# A nanobody against the bacterial toxin RelE

The starting design was a nanobody (VHH) modelled against RelE, a bacterial addiction module toxin. All structures and binding changes described here were computed, and none was checked by experiment.

Target sequence: MFDLKNTKYHVQYTSRFKKEYKKVIKQGKNKEKFLEVLNKIANGEELETKYRNHKLINNNIFKDCYECHISPDWLLVYIVQDEKLVLVLFATGSHSDLFNM

Starting design: ELQLVESGGGLVQAGGSLTVSCAASGRTSGIILLGWSRQAPGKERELVAGILLGVYIRYADTVKGRFTISRDNAKNTLYLQMNSLKPEDTAMYYCAALITVGYSTTVDYWGQGTQVTVSG

Structure prediction before any mutation:
Amino acid sequence: MFDLKNTKYHVQYTSRFKKEYKKVIKQGKNKEKFLEVLNKIANGEELETKYRNHKLINNNIFKDCYECHISPDWLLVYIVQDEKLVLVLFATGSHSDLFNM
Amino acid sequence: ELQLVESGGGLVQAGGSLTVSCAASGRTSGIILLGWSRQAPGKERELVAGILLGVYIRYADTVKGRFTISRDNAKNTLYLQMNSLKPEDTAMYYCAALITVGYSTTVDYWGQGTQVTVSG
């Protein structure tokens, strides 16, 4: 799906993410904005404040899970496996789509 | 508000098995995580099993292969099957939920807990 080369983290994605990403792109969301954010996190760069990046959960077994905002109501949930140098794209979409609101 | 009520705790011998249950009522939307935490005397509370976004299951290393988390959505009930129990599994077991109430705001919900004591 994404052809990123020479990034710090190897990018993987879940079947849930694949389905959700196709949906948001079909709805007209800007793929280039997503790729910009993806490049940054795949290279271990800190995201600018406007992306509102933060740990999704503060606990011992999901401590590597994050959420950021590609744009105001376009969220990305991702997992950083630092010891494996893998970035897993877990879910994306609006706040209501992701959390059944 | 979301209400969580645990049951099924008790005294069990080492090597034994026990299932604890958590009945959930009230708010059912916005759930990020459903899981089980435990707190032994003199220790911090730790999450031992969880279901992220309804589908992604993880376990603490200390319970992998011995504990199984599951959910019955029709009954709004979360289960923890605990096998091959050890004395160090002795703890108060809490059902836990992390709920989003806004774009950047989350709230933790906990039950009152159910005591599991492993003798042995």
């Amino acid at each position: 799906m994404f052809d990123l080369k020479n990034t710090k983290y190897h990018v993987q994605y879940t079947s849930r993410f694949k389905k959700e990403y196709k949906k948001v792109i079909k709805q007209g969301k800007n793929k280039e904005k997503f790729l910009e954010v993806l490049n940054k996190i795949a290279n271990g760069e800190e995201l600018e404040t406007k992306y509102r990046n933060h740990k999704l959960i503060n606990n011992n077994i999901f401590k590597d899970c994050y959420e950021c905002h590609i744009s105001p109501d376009w969220l990305l949930v991702y997992i950083v496996q630092d010891e494996k140098l893998v970035l897993v794209l877990f879910a994306t979409g609006s706040h209501s789509d992701l959390f059944n609101m | 508000e979301l209400q969580l009520v645990e049951s099924g705790g008790g005294l069990v011998q080492a090597g034994g098995s026990l299932t604890v249950s958590c009945a959930a009522s009230g708010r059912t939307s916005g759930i990020i995580l459903l899981g089980w935490s435990r707190q032994a005397p003199g220790k911090e509370r730790e999450l031992v099993a969880g279901i992220l976004l309804g589908v992604y299951i993880r376990y603490a290393d200390t319970v992998k292969g011995r504990f199984t988390i599951s959910r019955d959505n029709a009954k709004n009930t979360l289960y923890l099957q605990m096998n091959s129990l050890k004395p160090e599994d002795t703890a108060m077991y809490y059902c836990a939920a992390l709920i989003t109430v806004g774009y950047s705001t989350t709230v933790d919900y906990w039950g009152q807990g159910t005591q599991v004591t492993v003798s042995g």

Numbering runs sequentially along each chain. The binder's Ile32, Leu33, Leu47, Leu52 and Leu98 covered a hydrophobic target loop carrying Leu56, Ile57, Ile61 and Phe62. In CDR2, Leu53 and Tyr56 reached target Phe90, while Arg58 formed a salt bridge with target Asp64. All three CDRs met at target Phe99.

Each mutant was compared with the parent sequence, meaning the best design at that point.

## Gly30Met

Gly30, in CDR1, made a backbone-to-backbone hydrogen bond with target Phe99. Swapped into the parent sequence, methionine made no clear difference to predicted binding and was not kept. It preserved the bond and added contacts with target His95 and Phe99, a gain perhaps offset by binder Arg58 losing touch with target Ile61.

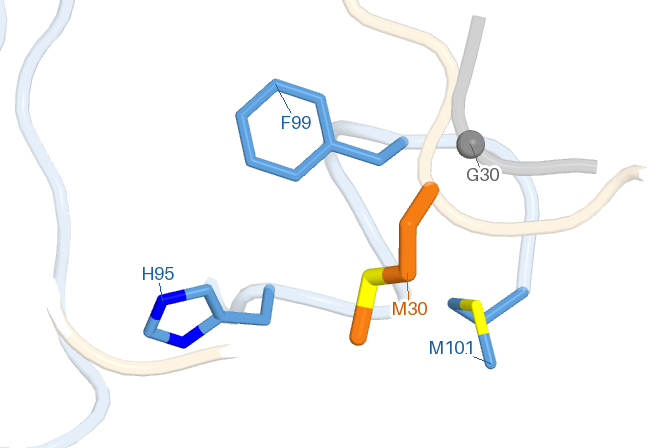
Gly30Met beside target His95, Phe99 and Met101, with the old side chain gray, the new one orange and target residues blue. These views use one predicted model apiece and draw its polar contacts as dashes; the description keeps to bonds found in a majority of the models.

## Ser29Trp

Ser29, in CDR1, only grazed target Phe99 and Asn100. Per the model, Ser29Trp probably left recognition of the target intact, and serine stayed. The indole rested against target Met101, possibly too exposed at the chain's end to contribute much.

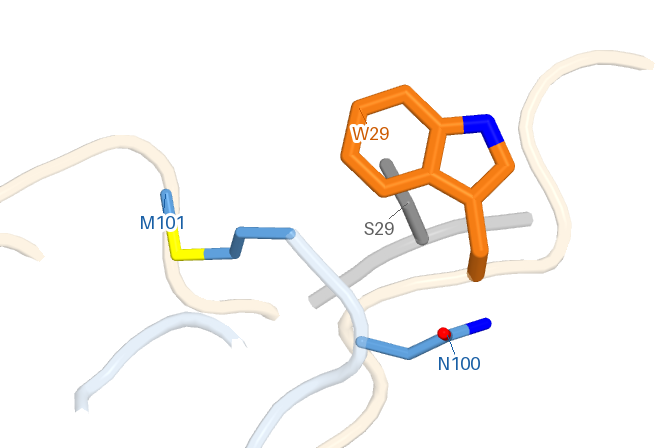
Ser29Trp with target Asn100 and Met101.

## Tyr103Glu

Tyr103, in CDR3, made marginal contact with target Asp73 and His95. With Tyr103Glu included, the binder was expected to track the parent sequence closely, so the edit was dropped. Glutamate lay against target His95 but brought a negative charge near target Asp73, and the effects may have cancelled.

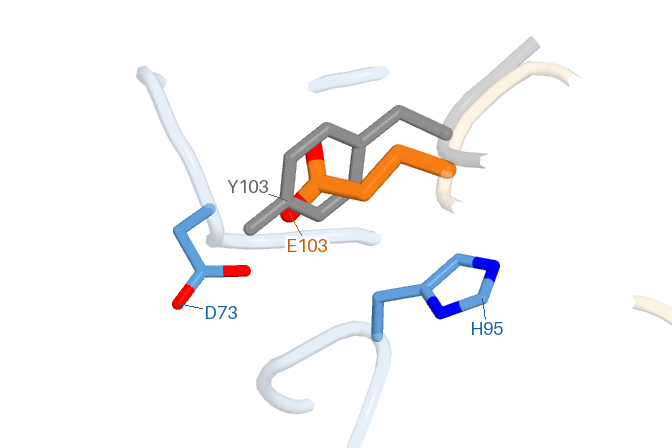
Tyr103Glu with target Asp73 and His95.

## Ser104Arg

Ser104, in CDR3, had no consistent contact with the target. Substituting arginine left predicted binding about the same, and the parent sequence stood. The longer side chain reached target His54, apparently to little benefit.

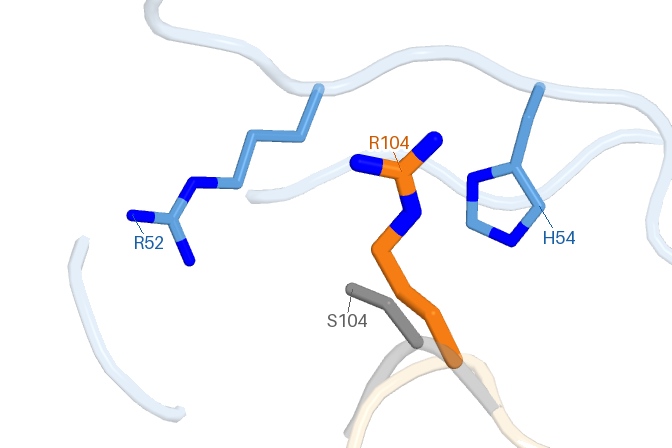
Ser104Arg with target Arg52 and His54.

## Val55Thr

Val55, in CDR2, sat just within reach of target Arg16 and Phe90. Per the model, Val55Thr probably enhanced recognition, and this mutant became the parent sequence. Threonine touched the same residues just as lightly, and binder Leu47 lost a backbone hydrogen bond to target Asn60, so the contacts did not explain the gain. A hydroxyl may suit the neighbourhood of a charged arginine better than a methyl group does.

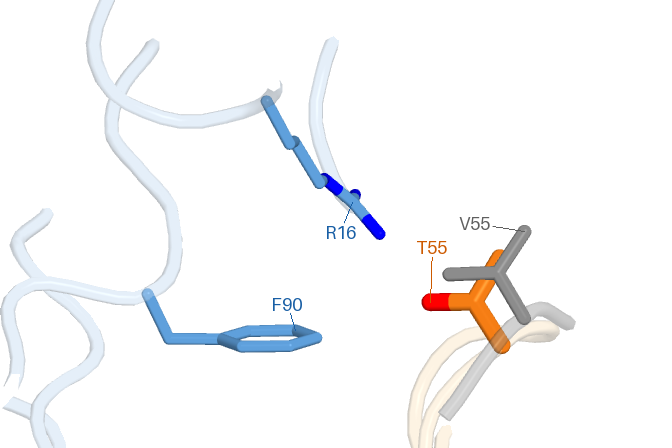
Val55Thr with target Arg16 and Phe90.

## Gly50Leu

Gly50, in CDR2, lightly brushed target Ile61 and Phe62. With leucine there, the binder was predicted to fall far short of the parent sequence, and the edit was rejected. The mutant could not be placed reliably on the target, possibly because a bulky side chain prevented the close approach that glycine allowed.

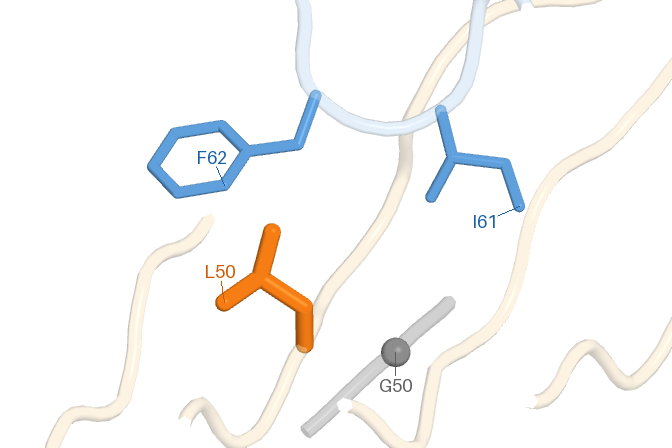
Gly50Leu with target Ile61 and Phe62.

## Gly50Met

The same glycine, next to target Ile61 and Phe62, was changed to methionine. The swap impaired predicted binding and was discarded. Met50 contacted target Phe62 and binder Tyr103 gained target His69, but the framework's Leu47 lost its own contact with that phenylalanine. The new side chain seemed to displace existing packing.

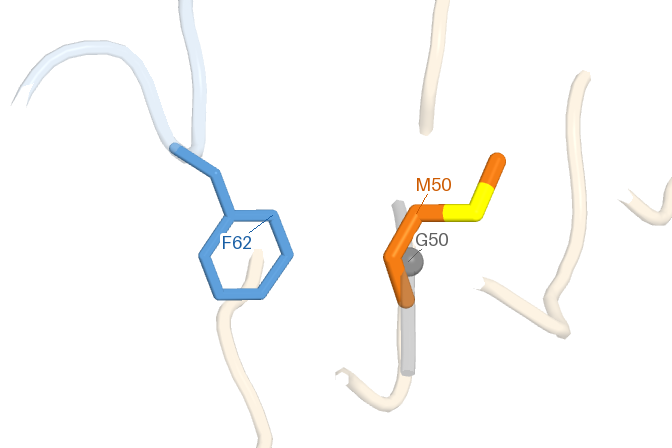
Gly50Met with target Phe62.

## Arg58Tyr

Arg58, in CDR2, lay along target Ile61 and Phe62, hydrogen-bonded to the isoleucine's backbone and paired with target Asp64. Per the model, Arg58Tyr probably impaired recognition severely, so arginine stayed. No dependable binding geometry emerged. Losing the salt bridge was a plausible cause, since tyrosine offers packing surface but no positive charge.

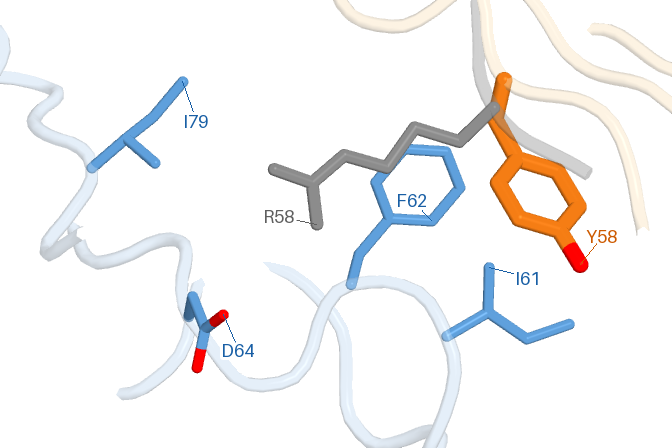
Arg58Tyr with target Ile61, Phe62, Asp64 and Ile79.

## Ser29Thr

Ser29, on the fringe of target Phe99 and Asn100, was changed to threonine. This mutant was expected to bind much like the parent sequence and was not adopted. Its contacts remained faint, suggesting that the added methyl group found nothing to fill.

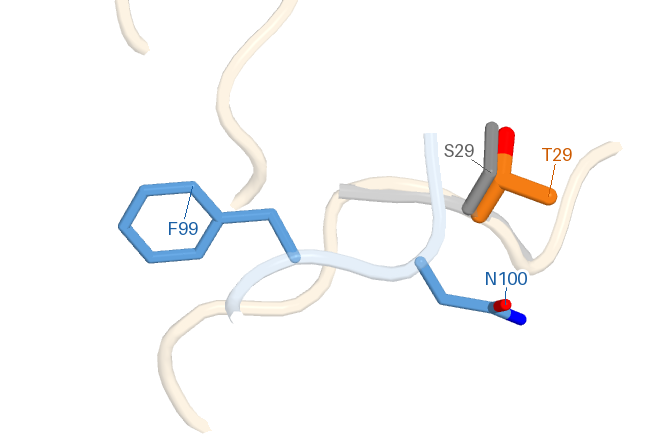
Ser29Thr with target Phe99 and Asn100.

## Gly50Thr

Threonine replaced Gly50, which had only skimmed target Ile61 and Phe62. The change sharply weakened predicted binding, and glycine was retained. Thr50 made the same slight contacts and binder Tyr103 gained target His69, but binder Leu47 lost target Phe62 and binder Leu52 lost target Cys65. Any side chain here may disturb neighbouring packing, with flexible methionine perhaps easier to accommodate than branched leucine or threonine.

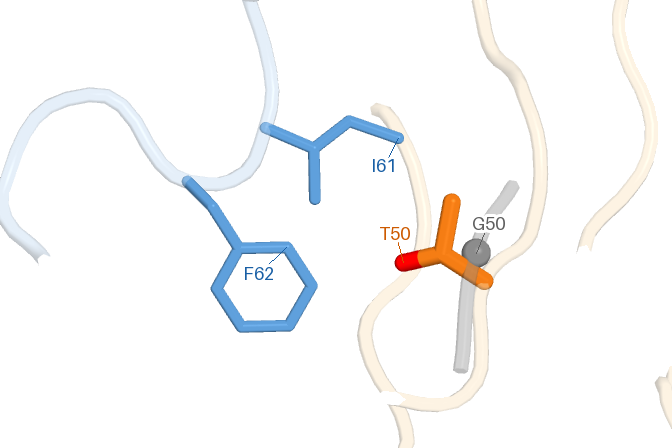
Gly50Thr with target Ile61 and Phe62.

## Thr55Ser

Thr55 was in light contact with target Arg16 and Phe90. Per the model, Thr55Ser probably preserved recognition, and threonine remained. Serine kept those light contacts, although binder Arg58 lost its hydrogen bond to target Ile61. The tie fitted the idea that the hydroxyl mattered more here than the methyl group.

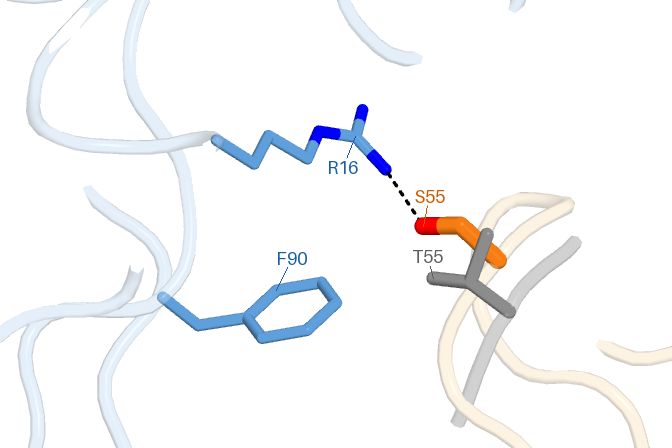
Thr55Ser with target Arg16 and Phe90.

## Leu53Glu

Leu53, in CDR2, nestled among target Val77, Phe90 and Phe99, with its backbone hydrogen-bonded to target Arg16. Carrying Leu53Glu, the binder was predicted to underperform the parent sequence by a wide margin, and the edit was dropped. Glutamate formed a salt bridge with target Arg16 but kept only Phe90 of those hydrophobic partners. Binder Gly30 also lost its bond to target Phe99, and binder Leu52 its contact with target Leu56. The ion pair probably could not repay the cost of placing a charge in a nonpolar pocket.

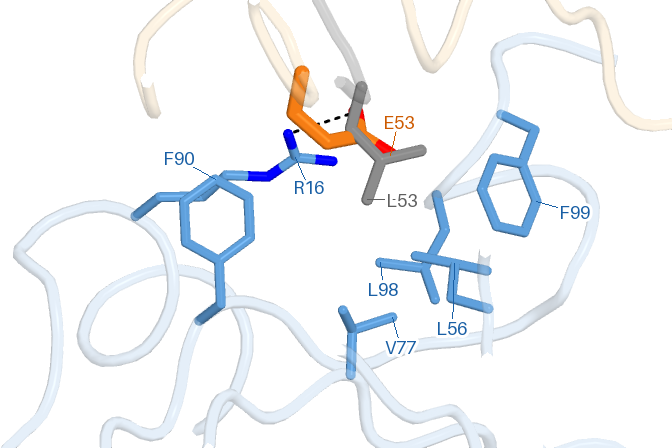
Leu53Glu with target Arg16, Leu56, Val77, Phe90, Leu98 and Phe99.

## Arg58Ile

Isoleucine replaced Arg58, the partner of target Ile61, Phe62 and Asp64. Swapped into the parent sequence, it greatly impaired predicted binding and was rejected. The modelled complex was too uncertain to read contacts from. Together with the tyrosine result, this suggested that hydrophobic bulk could not replace arginine's charge, reach and hydrogen bonding.

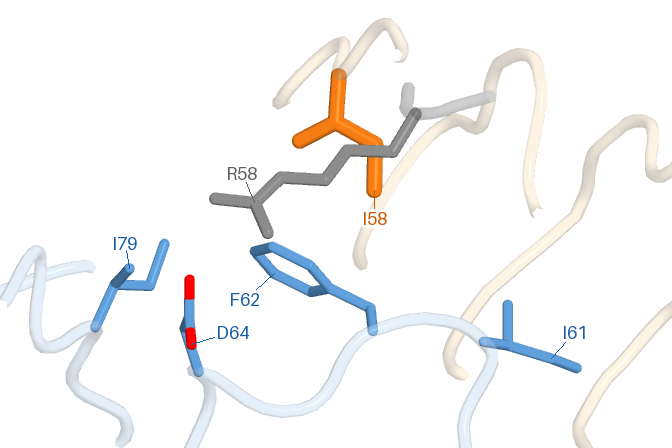
Arg58Ile with target Ile61, Phe62, Asp64 and Ile79.

## Ile31Val

Ile31, in CDR1, hardly reached target Phe99. Per the model, Ile31Val probably left recognition unchanged, and it was not carried forward. Valine was similarly peripheral, so the missing carbon had likely contributed little.

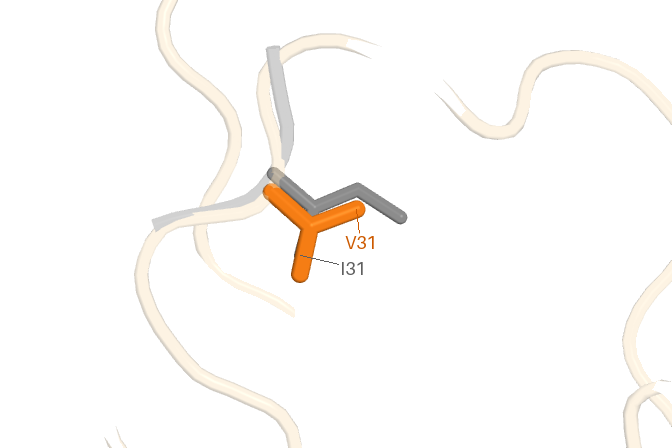
Ile31Val, with no target residue near enough to be drawn.

## Thr100Arg

Thr100, in CDR3, leaned on target Phe99. With Thr100Arg included, the binder was expected to outbind the parent sequence, which it then replaced. Arginine kept that contact, added target Met101 and formed a salt bridge with target Glu67, although binder Arg58 lost its hydrogen bond to target Ile61. The long aliphatic stem likely preserved packing while delivering a charge to a complementary partner.

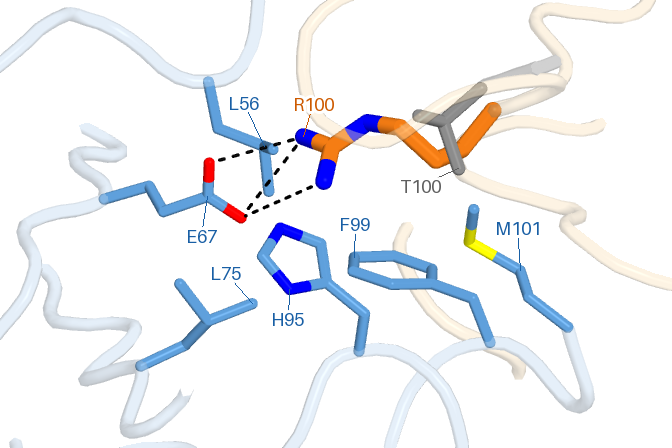
Thr100Arg with target Leu56, Glu67, Leu75, His95, Phe99 and Met101.

## Ser29Leu

Ser29 by now rested against target Asn100. Changing it to leucine did not appreciably alter predicted binding, and serine stayed. Leucine touched the same residue, while binder Arg58 regained its bond to target Ile61 and binder Tyr56 lost target Cys65. With tryptophan and threonine also neutral, this position appeared indifferent to side-chain size.

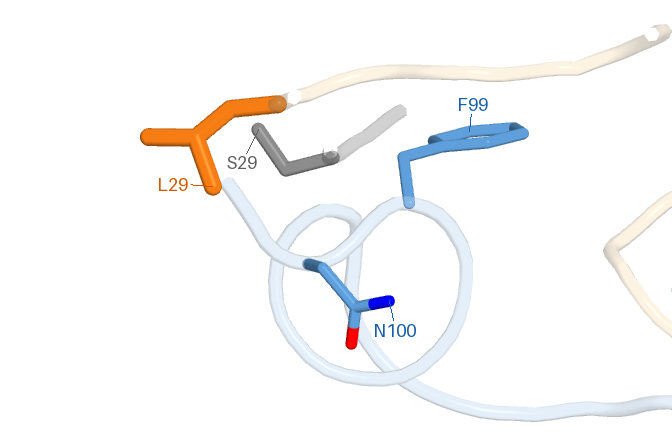
Ser29Leu with target Phe99 and Asn100.

## Tyr56Leu

Tyr56, in CDR2, contacted target Phe62, Cys65, Ile79 and Phe90. Per the model, Tyr56Leu probably enhanced recognition, and the edit was kept. Leucine retained only the two phenylalanines. Elsewhere, binder Arg58 recovered its hydrogen bond to target Ile61 and binder Leu52 lost target Ile57. The smaller side chain may have fitted better between the rings. The recovered bond was unlikely to be the whole explanation, since it had also returned with Ser29Leu.

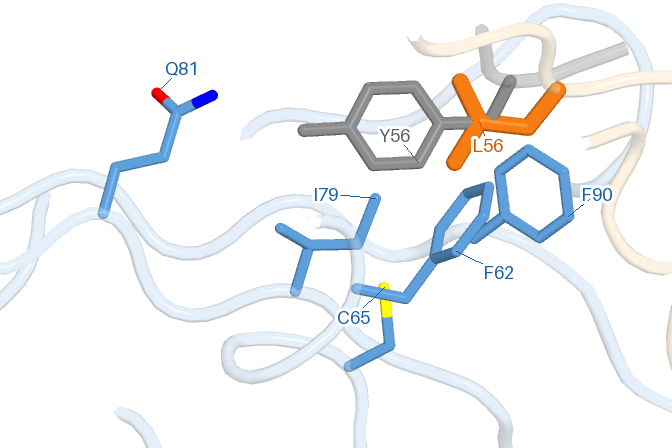
Tyr56Leu with target Phe62, Cys65, Ile79, Gln81 and Phe90.

## Val55Thr/Tyr56Leu/Thr100Arg

The best design overall carried Val55Thr/Tyr56Leu/Thr100Arg and was predicted to bind far better than the starting design.

Final sequence: ELQLVESGGGLVQAGGSLTVSCAASGRTSGIILLGWSRQAPGKERELVAGILLGTLIRYADTVKGRFTISRDNAKNTLYLQMNSLKPEDTAMYYCAALIRVGYSTTVDYWGQGTQVTVSG

Its interface was modelled with confidence. Both salt bridges were present, and binder Thr55 now hydrogen-bonded to target Arg16, an interaction not seen when that edit was first made.

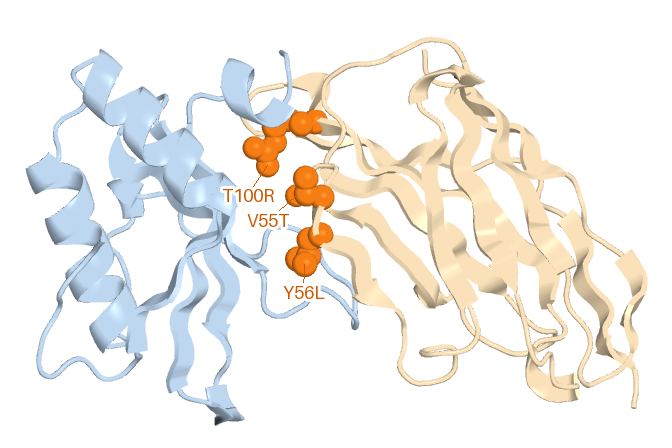
The final complex, with the target pale blue, the binder pale orange and the Val55Thr/Tyr56Leu/Thr100Arg side chains as orange spheres.

## What RelE wants from a binder

The predictions favored a hydrophobic centre flanked by matched polar groups. Binder Leu53 covered target Val77, Phe90 and Phe99, and leucine was preferred to tyrosine at binder position 56, against target Phe62 and Phe90. The binder's Ile32, Leu33, Leu47, Leu52 and Leu98 completed the nonpolar surface, though they were never varied.

Around that centre, the predictions favored arginine at binder positions 58 and 100, facing target Asp64 and Glu67 respectively, and a small hydroxyl side chain at 55, near target Arg16. They argued against adding a side chain at binder Gly50, replacing Leu53 with an acid, or trading Arg58 for an uncharged, hydrophobic residue. Edits at binder positions 29, 30, 31, 103 and 104 brought no predicted gain, even when they added contacts.